Mutating an antibody Fv against an actinomycete response regulator

The target is a response regulator from Actinomycetes, possibly a single domain of it: MTAAVLVLIVEDESVFAQAHAQYVERTAGFEVAAVVRTVQEAMRALRADDTIALVLLDMNLPDAHGLAVLQQLRASGRGCDVIAVTAARDVEVVRQAVTQGVFAYLLKPFTYASFRAKLQHYGEYRGTLEETPGCGAGRRR

The starting Fv, numbered sequentially along each chain, is: VH: EVQLQQSGAELVRAGSSVKMSCKASGYTFSRYVMNWVKQRPGQGLEWIGYINFRSGSTKYNEKFKGKTTLTVDKSSSTAYMQLRSLTSEDSAVYFCARDDYVSPSDYSNYWGQGTTLTVSS VL: DIQMTQTTSSLSASLGDRVTISCRASQDISSDLNWYQQKPDGTVSLLIYYASRLASGVPSRFSGSGSGTDYSLTISNLEQEDIATYFCQQERSFPWTFGGGTKLEIK

Modelled complex:
């Protein structure tokens, strides 16, 4: 019984969204659940599919800052695991993402190797915690 | 375009069970939820719950928990709703409503034609 | 549960009129609101999602507005095919809930 880790990609730039989706699909044990562009779309997908385990969240979105998604996730009690994606020069965003308890962060631009390493680390973490499907774990790094 | 065909009207006795169906025509893509909605005159619309067609996961309105069971058959693209321990309060029109949640450019929502249930004593 | 209220249960208007149907939520739903049309034959379809976004294939004479707890559906230039009952529905928190509906009739 090998269930892929389902990943929600929240990214408004189509080139980055396609690249990140390809990276997820290339990584064994991971699958893209959806690619969405806004906070509202992200929250609707998460409400519709409780098997989504991981959110790959661009911190710069057209309708709100990605911190709003983190805040909504925490307020909802869902506790989805999040990998934050941001530009290297946005130090305050990184600090706030860490404060909100993301699993990890990735600085754009990144290589497939660095991306794969983050996902593999998450996969190992999740493997030890397979008691709770989807967004249920609430575990920390 | 997706169309939802619901099973025909039902006349059943109180105390029995009924199982109605909602068949989606079209493509094989499975990232959607099938909602079920009850409509009685004077009571308006009530959301019963949904089933995620891909995963089989369900979410029920607490009011209908214990009354209803939602299932899917992926091979026939059909969702089912079973109602048990029927009373006259269950007489209504029941709709299935599909929500596709994958694409940001296409918030797709489709409704079946409704199934009328009449519960006799 | 979030209660959705449509205080006007029926409304009469003339062809070509502008009609506004109101919907109020018992708490802030942050524009997580849909509008549905139910034709006299029972057919239901989505008109508006996210409070103001027009669903695919819906004529532009339909528009949605509002925020917080107060929302409106506006039909400009009313046509015969707009005879229907209109329902709001919140998608903010489970269970999903609907307004009581507003039946629109043409004089």
């Amino acid at each position: 019984m090998t269930a892929a880790v389902l990943v929600l990609i929240v990214e408004d730039e189509s080139v980055f969204a396609q690249a990140h989706a390809q990276y997820v699909e290339r990584t064994a044990g991971f699958e893209v659940a959806a690619v969405v562009r806004t906070v509202q779309e992200a929250m609707r997908a998460l409400r519709a599919d409780d098997t989504i385990a991981l959110v790959l969240l661009d911190m710069n979105l057209p309708d709100a800052h990605g911190l709003a998604v983190l805040q909504q996730l925490r307020a909802s009690g869902r506790g989805c695991d999040v990998i934050a994606v941001t530009a290297a020069r946005d130090v305050e965003v990184v600090r706030q993402a860490v404060t909100q308890g993301v699993f990890a962060y990735l600085l754009k631009p990144f290589t497939y190797a660095s991306f794969r390493a983050k996902l593999q680390h998450y996969g190992e973490y999740r493997g030890t915690l397979e008691e709770t499907p989807g967004c249920g774990a609430g575990r920390r790094r | 375009e997706v169309q939802l065909q619901q099973s025909g009207a039902e006349l059943v006795r109180a105390g029995s069970s009924v199982k109605m169906s909602c068949k989606a025509s079209g493509y094989t893509f499975s990232r959607y939820v099938m909602n079920w909605v009850k409509q009685r005159p004077g009571q308006g619309l009530e959301w019963i719950g949904y089933i995620n067609f891909r995963s089989g996961s369900t979410k029920y309105n607490e009011k209908f928990k214990g009354k209803t069971t939602l299932t899917v058959d992926k091979s026939s693209s059909t969702a089912y709703m079973q109602l048990r321990s029927l009373t006259s309060e269950d007489s209504a029109v029941y709709f299935c409503a599909r929500d596709d949640y994958v694409s940001p450019s296409d918030y797709s929502n489709y409704w079946g034609q409704g199934t009328t249930l009449t519960v006799s004593s | 549960d979030i209660q959705m209220t449509q205080t006007t249960s029926s409304l009469s208007a003339s062809l070509g009129d502008r009609v506004t149907i109101s919907c109020r939520a018992s708490q802030d739903i942050s524009s997580d609101l849909n509008w549905y049309q139910q034709k006299p034959d029972g057919t239901v379809s989505l008109l508006i999602y996210y409070a103001s976004r027009l669903a695919s294939g819906v004529p532009s004479r339909f528009s949605g507005s509002g925020s917080g707890t107060d929302y409106s559906l506006t039909i400009s230039n009313l046509e015969q095919e707009d005879i229907a009952t209109y329902f709001c529905q919140q998608e903010r928190s489970f269970p999903w809930t609907f307004g009581g509906g507003t039946k629109l009739e043409i004089k």

All structures and effects on binding are computed, judged from predicted interfaces rather than measured.

The first variant is VH Val102→Arg + Ser103→Gly + Pro104→Asp, in CDR-H3. Val102 rests against target Ala34 and Pro104 against target Arg37, while Ser103 has no steady contact. The combination is predicted to be beneficial and becomes the working design. Arg102 forms a backbone-to-backbone hydrogen bond with target Val35, Gly103 grazes Val35 and Val36, and Asp104 grazes Glu41. A more flexible loop may reach the target strand more easily, though no single mutation can be credited.

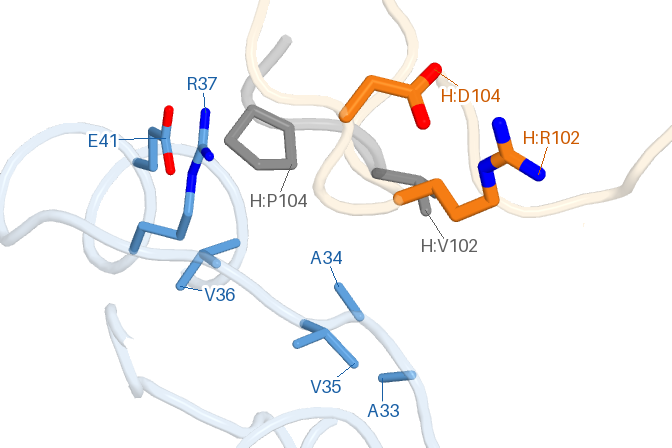
VH Val102→Arg and Pro104→Asp near target Ala34, Val35, Arg37 and Glu41, with old side chains gray, new ones orange and target residues blue. The close-ups each come from a single predicted structure, whose polar contacts are dashed; a bond that most other predictions lack is treated as absent in the text.

Next comes VH Val33→Thr + VL Glu91→Met + VL Arg92→Ser. Val33 contacts target Ala48, Glu91 forms a salt bridge with target Arg44 and a backbone hydrogen bond with Arg47, and Arg92 brushes target Gln72. The predicted effect is strongly deleterious. Thr33 only skims Ala48, Ser92 gains a backbone hydrogen bond to Arg47, and Met91 lies against Arg44 without pairing its charge, a plausible source of the loss.

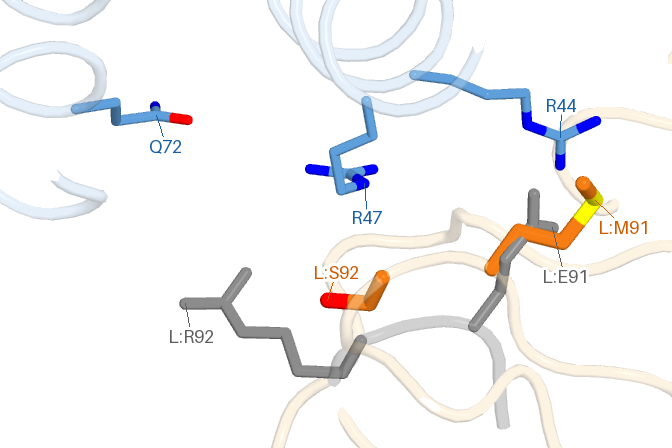
VL Glu91→Met and Arg92→Ser with target Arg44, Arg47 and Gln72.

VL Glu91→Met is then tried alone, replacing the CDR-L3 partner of target Arg44. It too is predicted to be strongly deleterious. The backbone bond to Arg47 survives, but the salt bridge goes and several VH contacts rearrange. Nonpolar contact with this helical arginine appears a poor substitute for a carboxylate.

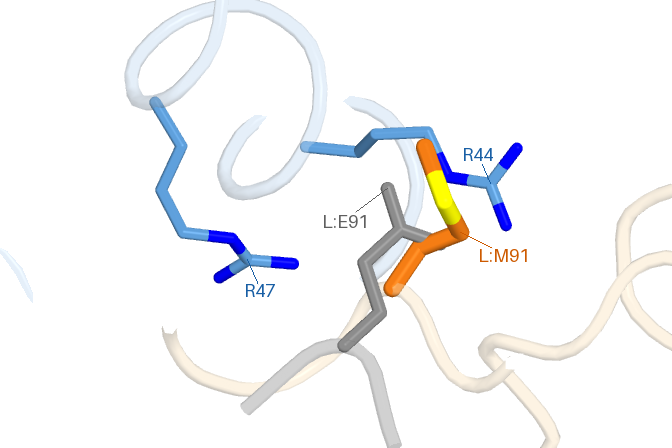
VL Glu91→Met with target Arg44 and Arg47.

VH Ser105→Pro + VL Glu91→Met + VL Arg92→Ser alters the same VL pair and a serine that hydrogen-bonds to target Arg37. Again the prediction is strongly deleterious. Pro105 makes no lasting contact, and Ser92's backbone bond to Arg47 evidently cannot offset the missing salt bridge.

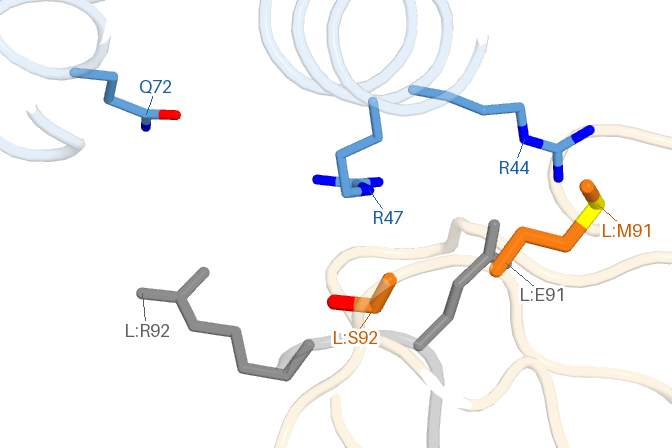
VL Glu91→Met and Arg92→Ser beside target Arg44, Arg47 and Gln72.

VH Asn109→Phe changes a CDR-H3 residue with no steady target contact. It is predicted to be deleterious. The phenylalanine makes none either, so contacts do not explain the result.

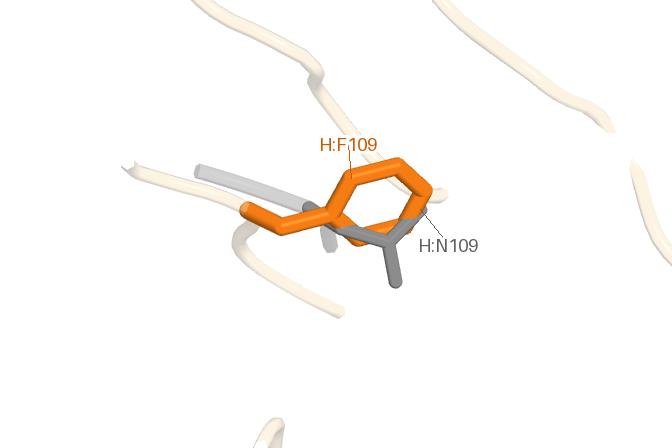
VH Asn109→Phe, with no target residue close enough to show.

In VH Val33→Thr + VL Glu91→Met + VL Phe94→Leu, the residues touching target Ala48 and Arg44 change along with Phe94, which lacks a steady contact. This variant is predicted to be deleterious, though less so than Glu91→Met alone. The Fv shifts, Thr33 hydrogen-bonds to the Ala48 backbone and touches target Asp49, and Leu94 grazes Arg47. These contacts may partly compensate for the lost charge pair.

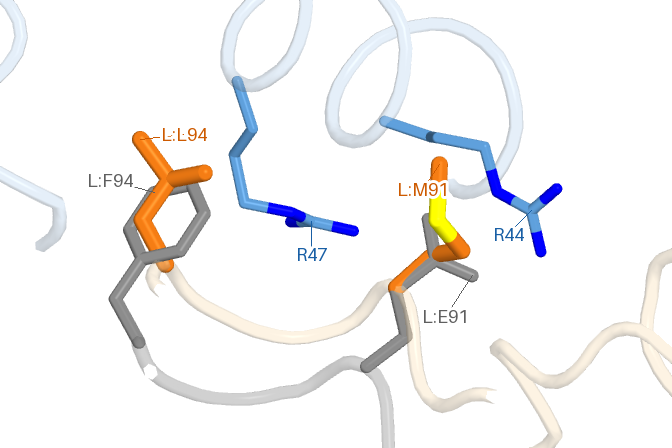
VL Glu91→Met and Phe94→Leu with target Arg44 and Arg47.

VH Tyr50→Trp replaces a CDR-H2 residue that hydrogen-bonds to the backbone of target Arg47. The mutation is predicted to be beneficial and joins the working design. Trp50 gives up that bond and lies against Arg47 and Ala48. The broader indole probably covers this helix end better, suiting both the long arginine side chain and the alanine methyl.

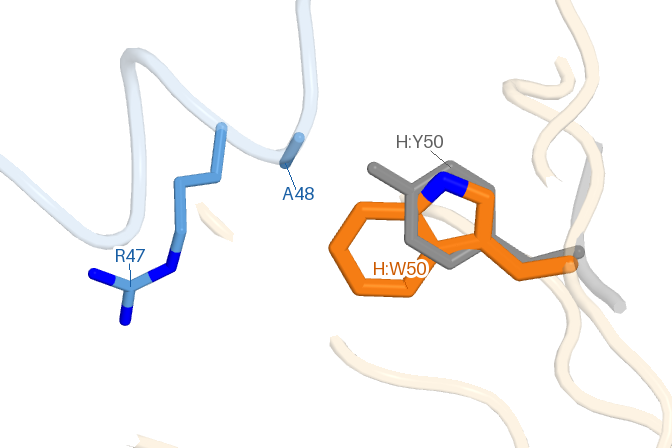
VH Tyr50→Trp with target Arg47 and Ala48.

VH Asp100→Tyr affects a CDR-H3 residue that makes a backbone hydrogen bond with target Arg44. A strongly deleterious effect is predicted, and the Fv cannot be placed with confidence. Since tyrosine retains the backbone groups, its bulk or the lost charge may disturb the loop's shape.

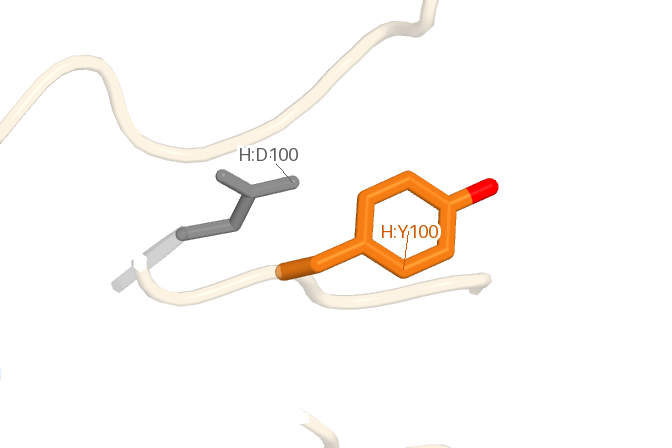
VH Asp100→Tyr laid onto the earlier pose, with no target residue close enough to show.

VL Phe94→Tyr adds a hydroxyl to a ring that, in the current working design, leans on target Arg47. It is predicted to be strongly deleterious. Tyr94 hydrogen-bonds to the Arg47 backbone, but the pose moves and VH Trp50 loses its contact with that arginine. The new bond seems to come at the expense of better packing.

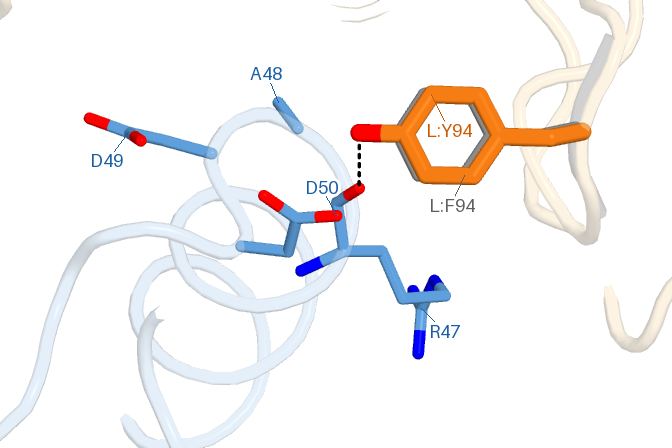
VL Phe94→Tyr near target Arg47, Ala48, Asp49 and Asp50, with the old binder laid onto the new pose.

VH Val33→Ala + VH Tyr107→Leu + VL Tyr50→Phe trims three side chains. Val33 touches target Ala48, Tyr107 lies against Arg44, and VL Tyr50 spans Gln40, Glu41 and Arg44. Together the mutations are predicted to be strongly deleterious, leaving no reliable pose. Reduced coverage of the helix is a likely cause, but the individual effects cannot be separated.

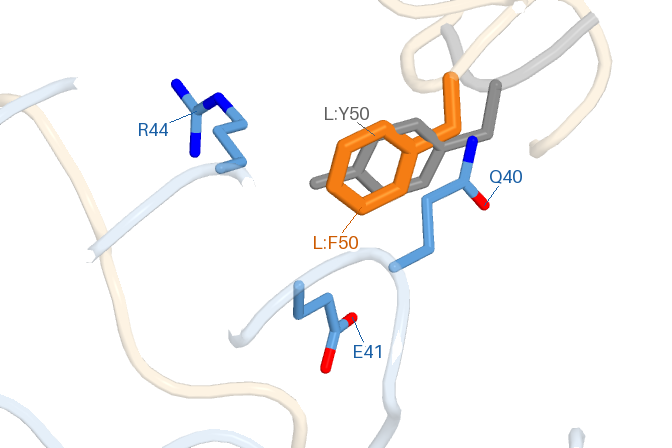
VL Tyr50→Phe with target Gln40, Glu41 and Arg44.

The next variant is VH Arg31→Lys + Tyr101→Leu + Gly103→Asp. Arg31 pairs with target Glu31 and both touches Ala33 and bonds to its backbone. Tyr101 covers target Ala45, Ala48 and Asp49, hydrogen-bonding to the last, while Gly103 skims Val35. The prediction is strongly deleterious, with no dependable placement. Lysine has fewer hydrogen-bond donors, leucine lacks the ring and hydroxyl, and aspartate restricts the loop; any could contribute.

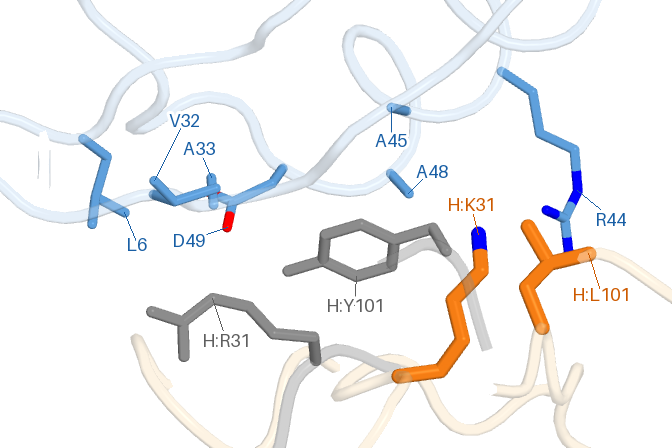
VH Tyr101→Leu and Arg31→Lys laid onto the earlier pose, near target Val32, Ala33, Ala45, Ala48 and Asp49.

VH Tyr101→Asn changes only the residue covering target Ala45, Ala48 and Asp49. This is predicted to be strongly deleterious, and no convincing pose emerges. Asparagine can form hydrogen bonds, but is probably too short and polar to cover the alanines while reaching Asp49.

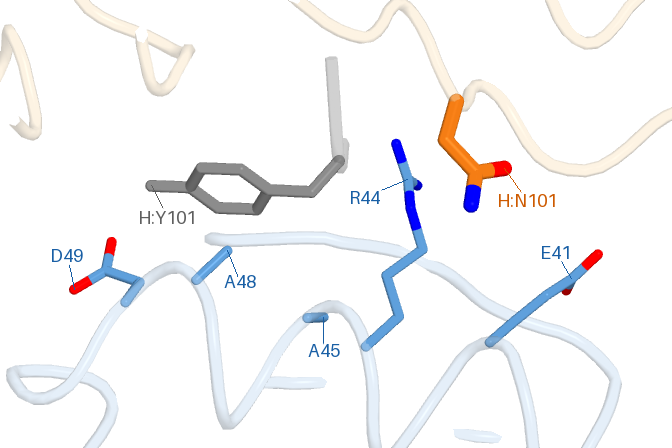
VH Tyr101→Asn laid onto the earlier pose, near target Ala45, Ala48 and Asp49.

In VH Asp99→Ser + VH Tyr101→Phe + VL Asp32→Ser, Tyr101 changes alongside Asp99, now only brushing target Arg44, and Asp32, which hydrogen-bonds to target Gln40. The set is predicted to be strongly deleterious, and the pose is again uncertain. Keeping a ring at position 101 is insufficient here; the missing hydroxyl or either lost carboxylate could be responsible.

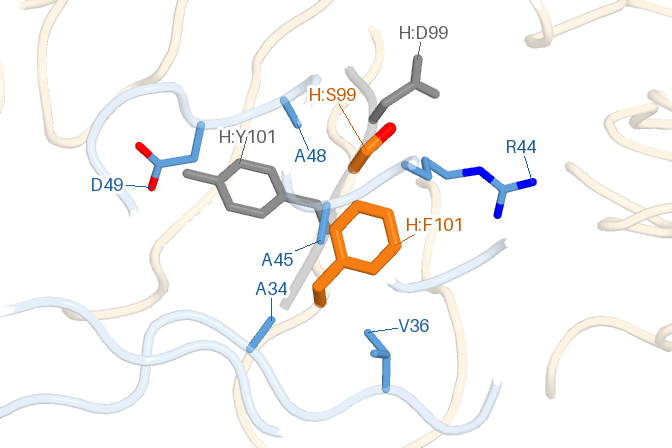
VH Tyr101→Phe and Asp99→Ser near target Arg44, Ala45, Ala48 and Asp49.

VH Asp100→Tyr + VL Asp32→Ser + VL Phe94→Val replaces residues contacting target Arg44, Gln40 and Arg47, respectively. Its predicted effect is strongly deleterious. In a shifted pose, Tyr100 and Val94 have no steady contacts, Ser32 merely grazes target Val39 and Gln40, and VH Trp50 leaves Ala48. Asp100→Tyr may suffice to explain this, given its result alone.

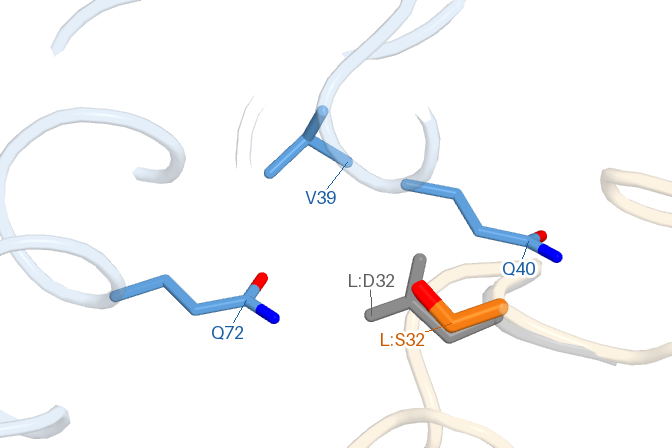
VL Asp32→Ser near target Val39, Gln40 and Gln72, with the old binder laid onto the new pose.

The best design carries VH Tyr50→Trp + Val102→Arg + Ser103→Gly + Pro104→Asp. It is predicted to be far better than the start, with moderate confidence in its interface: VH: EVQLQQSGAELVRAGSSVKMSCKASGYTFSRYVMNWVKQRPGQGLEWIGWINFRSGSTKYNEKFKGKTTLTVDKSSSTAYMQLRSLTSEDSAVYFCARDDYRGDSDYSNYWGQGTTLTVSS VL: DIQMTQTTSSLSASLGDRVTISCRASQDISSDLNWYQQKPDGTVSLLIYYASRLASGVPSRFSGSGSGTDYSLTISNLEQEDIATYFCQQERSFPWTFGGGTKLEIK

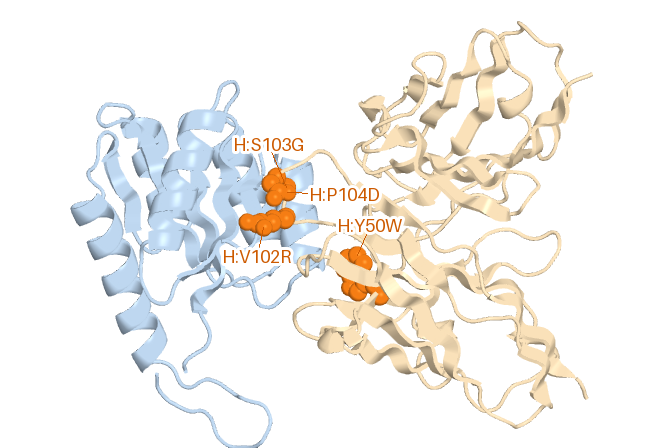
The final complex, with the target pale blue, the binder pale orange and the side chains that differ from the start as orange spheres.

The predictions favor a binder that meets the target's Gln40–Ala48 helix with a carboxylate and several aromatic rings. Single mutations support glutamate at VL 91 for Arg44, tryptophan at VH 50 for Arg47 and Ala48, phenylalanine at VL 94 for Arg47, tyrosine at VH 101 for Ala45, Ala48 and Asp49, and aspartate at VH 100. Evidence is only collective for the Arg102–Gly103–Asp104 segment of VH beside target Val35, and for retaining VH Arg31, Val33 and Tyr107 and VL Asp32 and Tyr50. The predictions disfavor removing the charge partner of Arg44, shrinking VH Tyr101, adding a hydroxyl at VL 94, and placing the aromatic residues tried at VH 100 or 109.